The target is a HAD family hydrolase from Chloroflexota, and the binder is an antibody Fv with a heavy and a light chain.

Target sequence: MIKNPRYPVVLFDWGDTVMYDDPTSTVPMVDWPSVRVVEGVADLLTYLKDSGRQMIIATSATVSDEDQVRAALRRAGIDSYFSKIYCFKNTGISKSEAYYRHILKDLNIPASDVLMVGDSFPRDVQAANMAGIYAVWFSEVSDETLKGKLYTTVHSMQELQALFKSWDKK

Starting design: VH: EVQLVQSGAEVKKPGASVKVSCEASGYTSTRQYINWVRQATGQGPEWMGWMNLKRDRAGYAQKFQGRVTLTGDTSISTAYMELSSLRSEDTAVYYCARLPDPKLPEGYNGNSLWGRGTLVTVSS VL: DIVMTQSPSILSASVGDRVTITCRASQTVDDDLAWYQQKPAEAPKLLIYKASSLQSGVPSRFSGSGSGTEFTLTISSLQPDDFGIYYCQQFYKYPLNFGQGTKVEIK

Computed backbone of the complex, before any changes:
Amino acid sequence: MIKNPRYPVVLFDWGDTVMYDDPTSTVPMVDWPSVRVVEGVADLLTYLKDSGRQMIIATSATVSDEDQVRAALRRAGIDSYFSKIYCFKNTGISKSEAYYRHILKDLNIPASDVLMVGDSFPRDVQAANMAGIYAVWFSEVSDETLKGKLYTTVHSMQELQALFKSWDKK
Amino acid sequence: EVQLVQSGAEVKKPGASVKVSCEASGYTSTRQYINWVRQATGQGPEWMGWMNLKRDRAGYAQKFQGRVTLTGDTSISTAYMELSSLRSEDTAVYYCARLPDPKLPEGYNGNSLWGRGTLVTVSS
Amino acid sequence: DIVMTQSPSILSASVGDRVTITCRASQTVDDDLAWYQQKPAEAPKLLIYKASSLQSGVPSRFSGSGSGTEFTLTISSLQPDDFGIYYCQQFYKYPLNFGQGTKVEIK
Repeated sequence: MIKNPRYPVVLFDWGDTVMYDDPTSTVPMVDWPSVRVVEGVADLLTYLKDSGRQMIIATSATVSDEDQVRAALRRAGIDSYFSKIYCFKNTGISKSEAYYRHILKDLNIPASDVLMVGDSFPRDVQAANMAGIYAVWFSEVSDETLKGKLYTTVHSMQELQALFKSWDKK
Repeated sequence: EVQLVQSGAEVKKPGASVKVSCEASGYTSTRQYINWVRQATGQGPEWMGWMNLKRDRAGYAQKFQGRVTLTGDTSISTAYMELSSLRSEDTAVYYCARLPDPKLPEGYNGNSLWGRGTLVTVSS
Repeated sequence: DIVMTQSPSILSASVGDRVTITCRASQTVDDDLAWYQQKPAEAPKLLIYKASSLQSGVPSRFSGSGSGTEFTLTISSLQPDDFGIYYCQQFYKYPLNFGQGTKVEIK
């Protein structure tokens, strides 16, 4: 219930950002013996939903199609938070400046309304920044707290929630 | 000085298990993956998996899934690789290493660090 | 899995020679390619990352080029210290596979 929230549209990478990935698997995540949500994501998604923000999956997954991604999210009980899913199979585009520009065009919104969260600096930060989208690097592989004109770094979903809360204060 | 210090050589019989340690000494990030790589004599290096000490998470190459277990103890900045059901083909030098990583910014991919290796010999 | 294939397997050369080693990936790895040198009984040493970026402390006679699926390591004037085994490695996606190696030996 936040009026005109900063970054009303939030894009999330799927693997190792929302749900833990196995990068060596050739099987769609929905078909794994078990699926796991990244620590703190469920609380963050609840906060963002209550703030009136739209949440969208933006993944480079090539093994899972849109329906399989949604089914994996449903297995984890978090599918209802996400209004849309962009993946390689439904865009035909690998993560790049063109991928993010495609999303902006499809959503018909300015880049300034969008924030991207992901764990890969080249694919989730640099590529999004090239399209004018602010990014949060969710870094599990570095203690560095890098910041730039269009990005910052968090090391936990709790830190990301605190960042949104700080923007939402009046 | 930052170093990865590995445990000493091991001689094992087929069917046994081996556990190799890798201690990060000096300043090093426990968030960075410790990669495990083995190399048999006359062969190229073979990537086995990664371990994130801070998050207590590991990932494995398909070939080693089910036989290798990667663990860690953050209180002593140490990663462990345990390989079970040993065969003679598992005779190799086992390295822990920081490698270039697809998630890192470009400039950080020059931060390479290798342990000296641990020879594991499997013989009947 | 991305398979990395090097050529030649063995390269005999003299001090002062220009040496070229190639690495082919089974699918694109963009420029996420590293080159290593390994001496007997030592761990591999990083020479080049991101296909062409020279690691600090590595002599300028080493250079890397290429992108996508074809990569080249060049030593412009081979020195006695350069004999050893060279490996490429992709870091585009897991598993972070290595090439099988190229041995550079004295002719």

Every structure and every binding outcome described here comes from computational prediction, not from laboratory measurement.

## Mutant 1: heavy-chain positions 29, 33 and 105

Residues are numbered sequentially along each chain. Regarding the target, the mutant with heavy-chain serine 29 to asparagine, tyrosine 33 to valine and proline 105 to isoleucine is predicted to be a worse binder than the baseline, which here is the starting design. The baseline stays in place.

In CDR-H1, Ser29 hydrogen-bonds to target Asp143, and Asn29 loses that contact. Val33 still rests on target Val141, as Tyr33 does. In CDR-H3, Ile105 keeps Pro105's contacts with target Phe121 and Trp137 and adds Leu146. Elsewhere, heavy-chain Lys54 gains a salt bridge with Asp143, and light-chain Tyr92 reaches target Arg123. The loss of the Ser29 contact, or of the aromatic ring at 33, may outweigh these gains, but the three mutations cannot be separated.

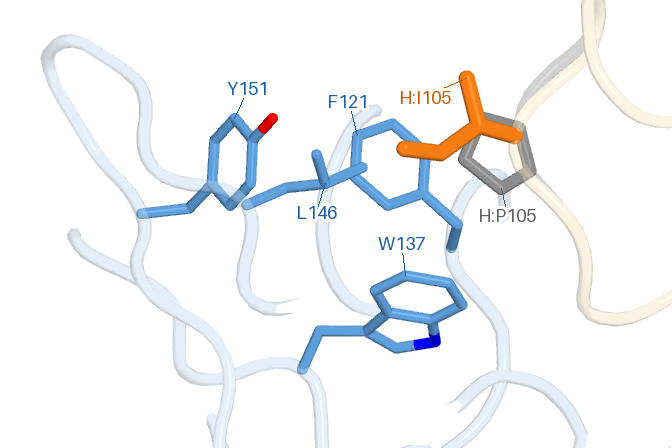
Close-up of heavy-chain proline 105 to isoleucine, old side chain gray and new one orange, with target Phe121, Trp137, Leu146 and Tyr151 in blue. Throughout, dashed lines are the polar contacts of just the one model drawn; the text goes by what most predictions agree on, which may be fewer bonds.

## Mutant 2: heavy-chain positions 33, 101, 105 and 108

Assessed with heavy-chain tyrosine 33 to arginine, aspartate 101 to lysine, proline 105 to valine and tyrosine 108 to arginine, the mutant is predicted to underperform the baseline by a wide margin. The baseline is kept.

In the baseline, Tyr33 lies against target Val141, Pro105 against Phe121 and Trp137, and Tyr108 against Glu144 and Leu146, while Asp101 makes only slight contact with Val141. For the mutant, the prediction settles on no reliable binding arrangement, so there are no new contacts to compare. One plausible reason is that two aromatic rings beside nonpolar target residues give way to charged side chains. The mutations come together, so none can be blamed alone.

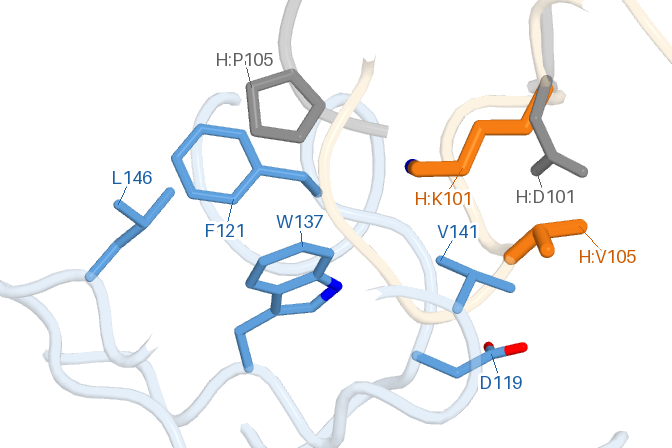
Close-up of heavy-chain proline 105 to valine and aspartate 101 to lysine, the mutant laid onto the earlier design's pose, with target Asp119, Phe121, Trp137, Val141 and Leu146 drawn.

## Mutant 3: light-chain position 96

The mutant with light-chain leucine 96 to arginine should, by prediction, bind the target more avidly than the baseline. It becomes the new baseline.

Position 96 is in CDR-L3, yet neither Leu96 nor Arg96 holds a lasting contact with the target. The one listed change is a loss: the backbone of heavy-chain Tyr60 no longer hydrogen-bonds to target Thr24. The contacts therefore do not explain the gain.

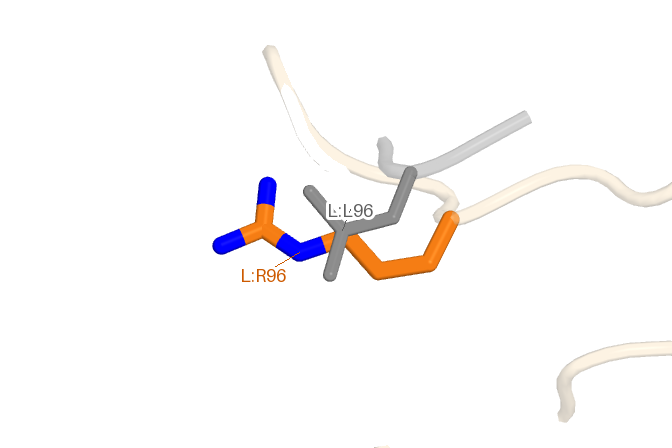
Close-up of light-chain leucine 96 to arginine, with no target residue close enough to be drawn.

## Mutant 4: heavy-chain position 112

Bearing heavy-chain serine 112 to isoleucine, the mutant is predicted to bind the target with about unchanged strength. The baseline does not change.

Residue 112 belongs to CDR-H3 but sits away from the target, and neither serine nor isoleucine makes a lasting contact there. A swap from a small polar side chain to a larger nonpolar one is plausibly tolerated because it leaves the interface alone.

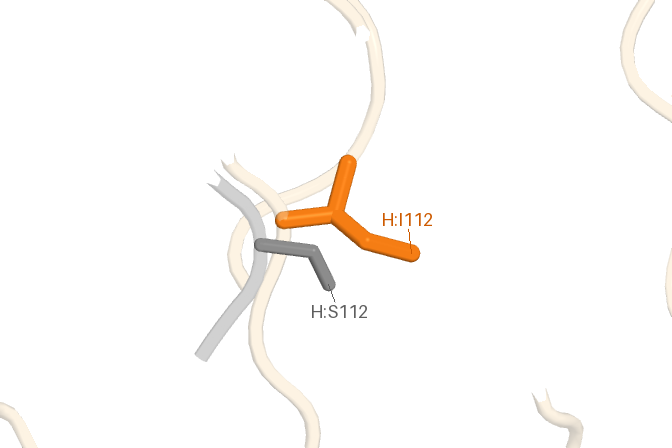
Close-up of heavy-chain serine 112 to isoleucine, with no target residue close enough to be drawn.

## Mutant 5: heavy-chain positions 33, 55, 57 and 104

Regarding the target, the mutant with heavy-chain tyrosine 33 to phenylalanine, arginine 55 to methionine, arginine 57 to tyrosine and leucine 104 to valine is predicted to be a worse binder than the baseline, which is retained.

Phe33 keeps the contact with target Val141. Val104 keeps Trp137 but loses Val141. The larger changes are in CDR-H2. Arg55 gives up a salt bridge with target Glu140 and a side-chain hydrogen bond to the backbone of His155; Met55 instead touches Tyr20 and Glu39, and its backbone hydrogen-bonds to Arg36. Arg57 gives up salt bridges with Asp16 and Glu140, and Tyr57 lies against Arg36. Losing two positive charges beside acidic target residues probably contributes, though the shares of the four mutations are unknown.

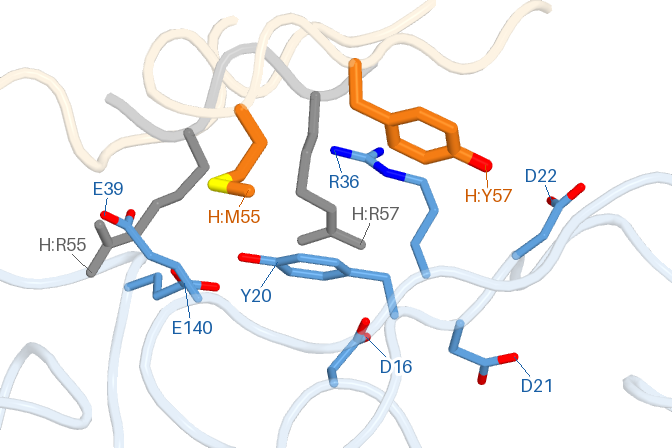
Close-up of heavy-chain arginine 57 to tyrosine and arginine 55 to methionine, with target Asp16, Tyr20, Asp21, Asp22, Arg36, Glu39 and Glu140 drawn.

## Mutant 6: heavy-chain position 102, to aspartate

Assessed with heavy-chain proline 102 to aspartate, the mutant is predicted to perform about like the baseline, which stays.

Pro102, in CDR-H3, only grazes target Ser120 and Pro122. Asp102 forms a salt bridge with target Arg123, a natural pairing of opposite charges. Meanwhile heavy-chain Arg55 gains contact with Phe138, but heavy-chain Arg31 loses its salt bridge with Asp143. The salt bridge gained and the one lost may roughly cancel.

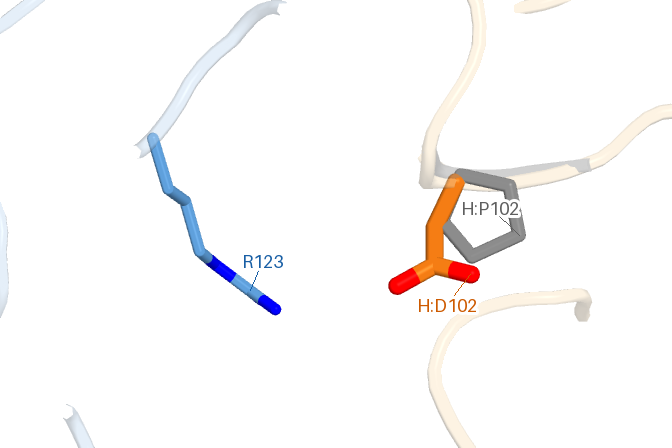
Close-up of heavy-chain proline 102 to aspartate, with target Arg123 drawn.

## Mutant 7: heavy-chain positions 55, 57 and 101

The mutant with heavy-chain arginine 55 to methionine, arginine 57 to lysine and aspartate 101 to serine should, by prediction, bind the target less avidly than the baseline. It is not carried forward.

Met55 again loses the salt bridge with target Glu140 and the bond to the backbone of His155, keeping contact with Tyr20 and a backbone hydrogen bond to Arg36. Lys57 has no lasting contact, where Arg57 engages Asp16, Tyr20, Asp21 and Glu140. Asp101 touches Val141 only slightly, and Ser101 does not hold on to it. The weakened charge pairing in CDR-H2 is a likely reason, but the mutations are not tested singly here.

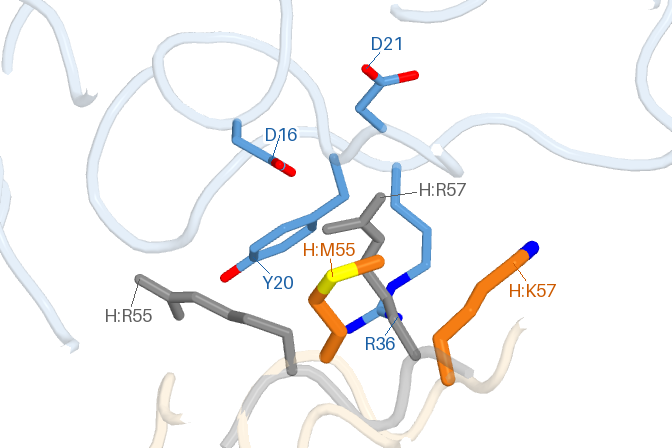
Close-up of heavy-chain arginine 55 to methionine and arginine 57 to lysine, the old binder laid onto the new pose, with target Asp16, Tyr20, Asp21 and Arg36 drawn.

## Mutant 8: heavy-chain position 102, to lysine

Bearing heavy-chain proline 102 to lysine, the mutant is predicted to bind the target with about unchanged strength, and the baseline remains.

Lys102 grazes target Ser120 and Pro122 just as Pro102 does, and it gains no charged partner. Since aspartate also leaves the prediction about level, this edge position seems to accept either charge.

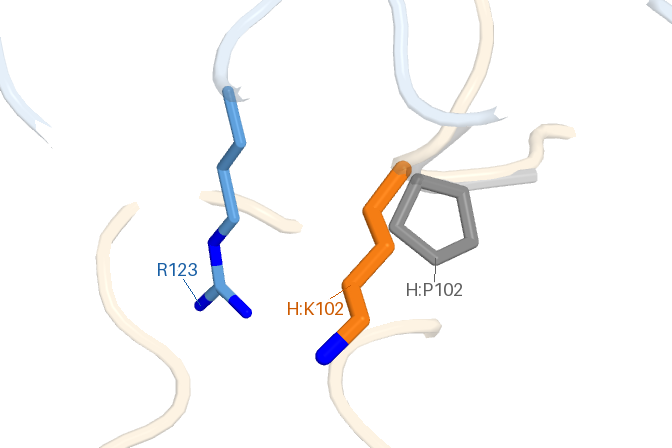
Close-up of heavy-chain proline 102 to lysine, with target Arg123 drawn.

## Mutant 9: heavy-chain positions 52, 53 and 58, light-chain position 29

Regarding the target, the mutant with heavy-chain asparagine 52 to aspartate, leucine 53 to isoleucine and alanine 58 to threonine, plus light-chain valine 29 to isoleucine, is predicted to be a better binder than the baseline. It becomes the new baseline.

The mutated residues themselves do little at the interface. Asn52 brushes target Glu140 and Asp52 does not; Thr58 lightly touches Asp22; heavy-chain 53 and light-chain 29 make no lasting contact before or after. Nearby, the backbone of heavy-chain Arg55 gains a hydrogen bond to Arg36, and heavy-chain Arg57 no longer sits close to the like charge of Arg36. Relief of that repulsion may help, but no single mutation earns the credit.

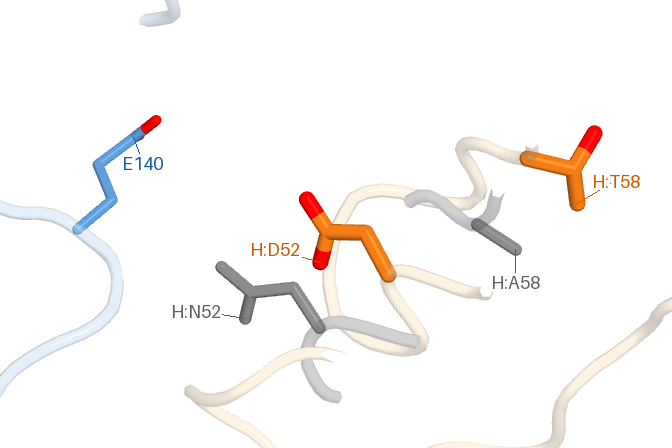
Close-up of heavy-chain asparagine 52 to aspartate and alanine 58 to threonine, with target Glu140 drawn.

## Mutant 10: heavy-chain position 57

Assessed with heavy-chain arginine 57 to lysine alone, the mutant is predicted to underperform the baseline by a wide margin. The baseline is kept.

Arg57 makes a salt bridge with target Asp16, lies against Tyr20 and hydrogen-bonds through its side chain to the backbone of Asp21. Lys57 only brushes Asp16 and Asp21. Heavy-chain Arg31 also loses its contacts with Glu140 and Val141 and its salt bridge with Asp143. Lysine keeps the positive charge, so charge alone appears insufficient; arginine's larger group, with more hydrogen-bonding capacity, seems to matter.

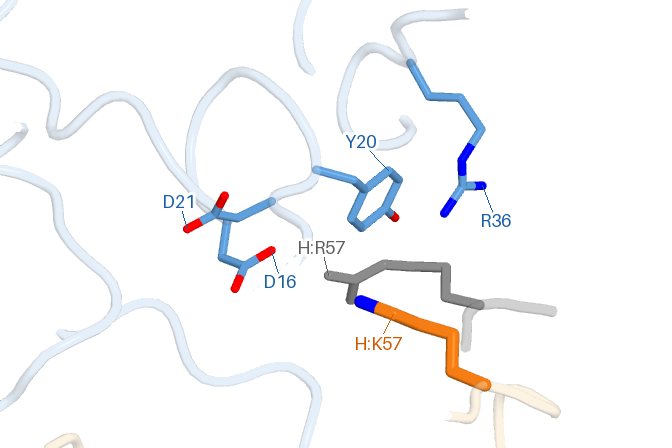
Close-up of heavy-chain arginine 57 to lysine, with target Asp16, Tyr20, Asp21 and Arg36 drawn.

## Mutant 11: heavy-chain positions 33 and 105, light-chain position 94

The mutant with heavy-chain tyrosine 33 to histidine and proline 105 to threonine, plus light-chain tyrosine 94 to tryptophan, should, by prediction, bind the target far less avidly than the baseline, which stays.

In the baseline, heavy-chain Tyr33 meets target Val141, Pro105 meets Phe121 and Trp137, and light-chain Tyr94 meets Pro23 and Thr24. The mutant's predicted placement is too uncertain to read contacts from. More polar side chains at 33 and 105 may suit these nonpolar neighbors poorly, but the share of each mutation remains open.

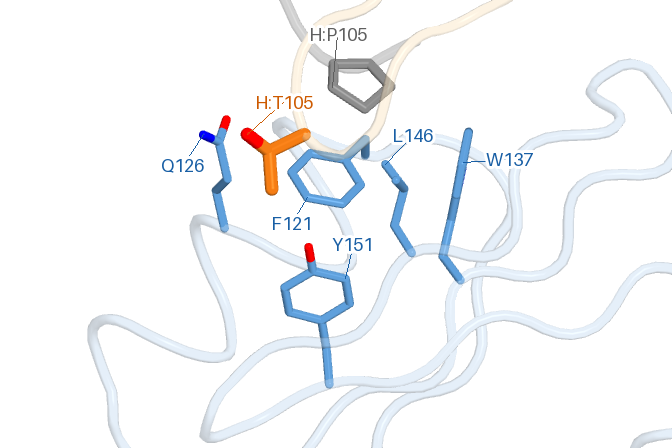
Close-up of heavy-chain proline 105 to threonine, the mutant laid onto the earlier design's pose, with target Phe121, Gln126, Trp137, Leu146 and Tyr151 drawn.

## Mutant 12: heavy-chain position 104

Bearing heavy-chain leucine 104 to tyrosine, the mutant is predicted to bind the target with about unchanged strength. The baseline is unchanged.

Leu104, in CDR-H3, lies against target Trp137. Tyr104 keeps that contact and adds Ser142. An aromatic ring can plausibly replace leucine beside tryptophan, and the additional contact brings no predicted benefit.

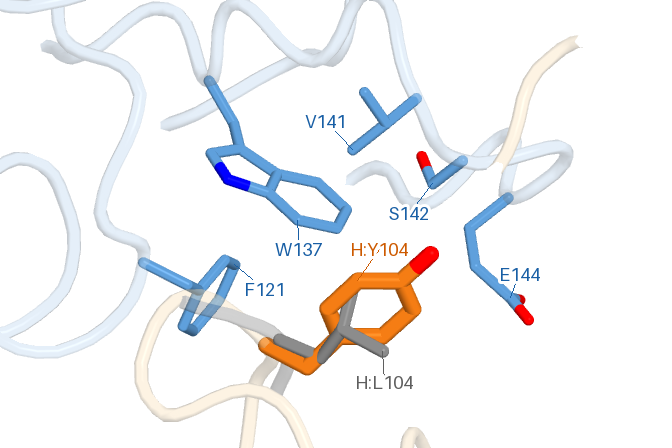
Close-up of heavy-chain leucine 104 to tyrosine, with target Phe121, Trp137, Val141, Ser142 and Glu144 drawn.

## Mutant 13: heavy-chain positions 109 and 112, light-chain position 53

Regarding the target, the mutant with heavy-chain asparagine 109 to leucine and serine 112 to isoleucine, plus light-chain serine 53 to threonine, is predicted to be a better binder than the baseline, and it takes over that role.

None of the three residues holds a lasting target contact before or after, so the contacts do not explain the gain. Serine 112 to isoleucine alone is about neutral on an earlier baseline, which hints that the other mutations, or the combination, matter more.

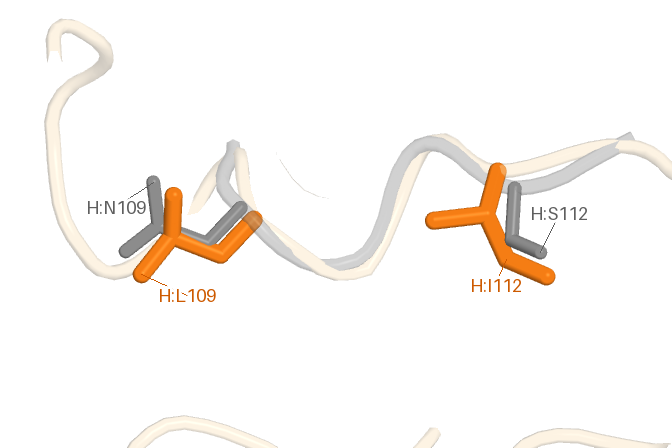
Close-up of heavy-chain asparagine 109 to leucine and serine 112 to isoleucine, with no target residue close enough to be drawn.

## Mutant 14: light-chain position 92

Assessed with light-chain tyrosine 92 to arginine, the mutant is predicted to perform about like the baseline, which is retained.

Position 92 is in CDR-L3. Neither Tyr92 nor Arg92 makes a lasting contact with the target, which plausibly explains why so large a change in chemistry matters little.

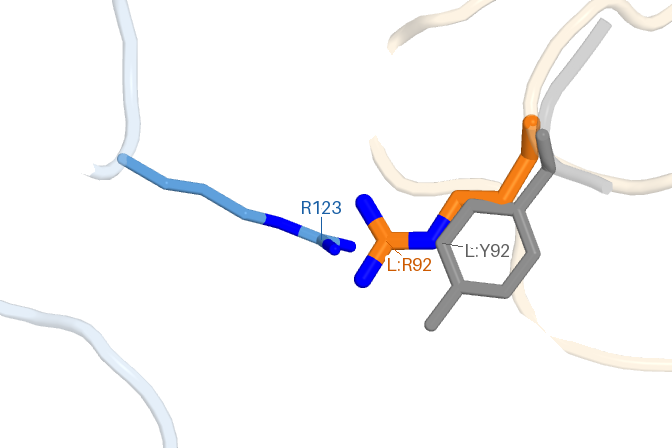
Close-up of light-chain tyrosine 92 to arginine, with target Arg123 drawn.

## Mutant 15: heavy-chain positions 57, 103 and 108

The mutant with heavy-chain arginine 57 to asparagine, lysine 103 to isoleucine and tyrosine 108 to methionine should, by prediction, bind the target far less avidly than the baseline. The baseline stands.

Arg57 holds target Asp16, Tyr20 and Asp21. Lys103 forms salt bridges with Asp16 and Asp119, and its backbone pairs with that of Phe121. Tyr108 rests on Glu144 and Leu146. The mutant has no dependable predicted pose. Removing two positive charges that face acidic residues is a likely cause, though the effects are not separated.

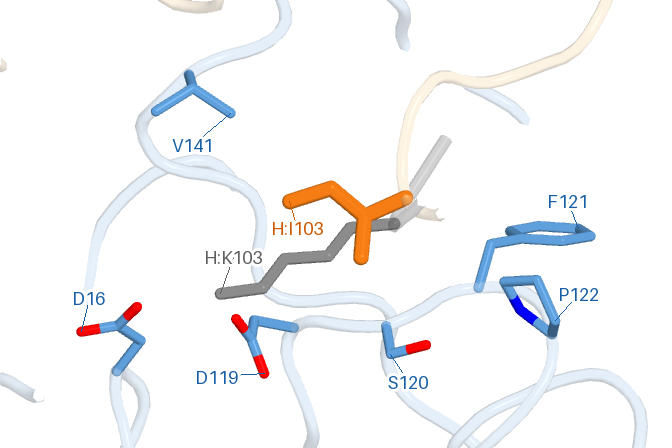
Close-up of heavy-chain lysine 103 to isoleucine, the mutant laid onto the earlier design's pose, with target Asp16, Asp119, Ser120, Phe121, Pro122 and Val141 drawn.

## The final design and what the target wants

The best design overall is mutant 13, which also carries the mutations of mutants 3 and 9. It is predicted to bind far better than the starting design.

Final design: VH: EVQLVQSGAEVKKPGASVKVSCEASGYTSTRQYINWVRQATGQGPEWMGWMDIKRDRTGYAQKFQGRVTLTGDTSISTAYMELSSLRSEDTAVYYCARLPDPKLPEGYLGNILWGRGTLVTVSS VL: DIVMTQSPSILSASVGDRVTITCRASQTIDDDLAWYQQKPAEAPKLLIYKASTLQSGVPSRFSGSGSGTEFTLTISSLQPDDFGIYYCQQFYKYPRNFGQGTKVEIK

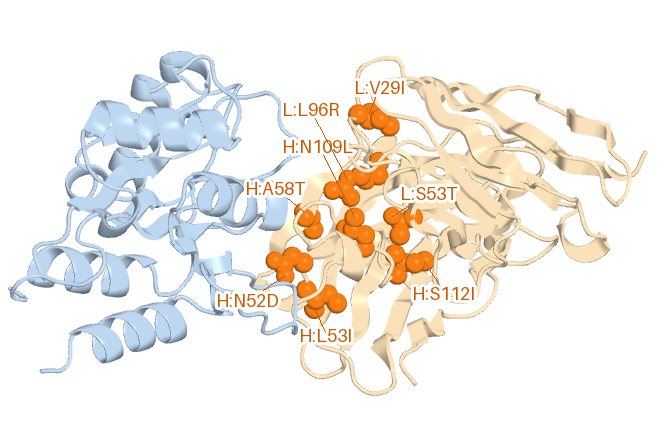
The whole final complex, target pale blue and binder pale orange, with the side chains that differ from the start as orange spheres.

The predictions favor positive heavy-chain side chains facing the target's acidic residues. Position 57 has the clearest evidence: it wants arginine, and even lysine alone is predicted to be far worse. Arginine 55, which pairs with Glu140, and lysine 103, which pairs with Asp16 and Asp119, also look worth keeping, but they are replaced only alongside other mutations. Arginine 31 reaches Asp143 and is never mutated, so its importance is inferred from contacts alone.

Around Phe121, Trp137, Val141 and Leu146, the predictions favor nonpolar or aromatic side chains. Position 104 accepts leucine or tyrosine. Tyrosine 33, proline 105 and tyrosine 108 are best left alone: every mutant that changes them is predicted to be worse, though always in combination. The same caution covers light-chain tyrosine 94, beside Pro23 and Thr24.

Heavy-chain position 102 and light-chain position 92 tolerate change without predicted benefit. The predicted gains come from mutations with little or no direct contact, so positions around the interface deserve exploration while the charged and aromatic core is preserved.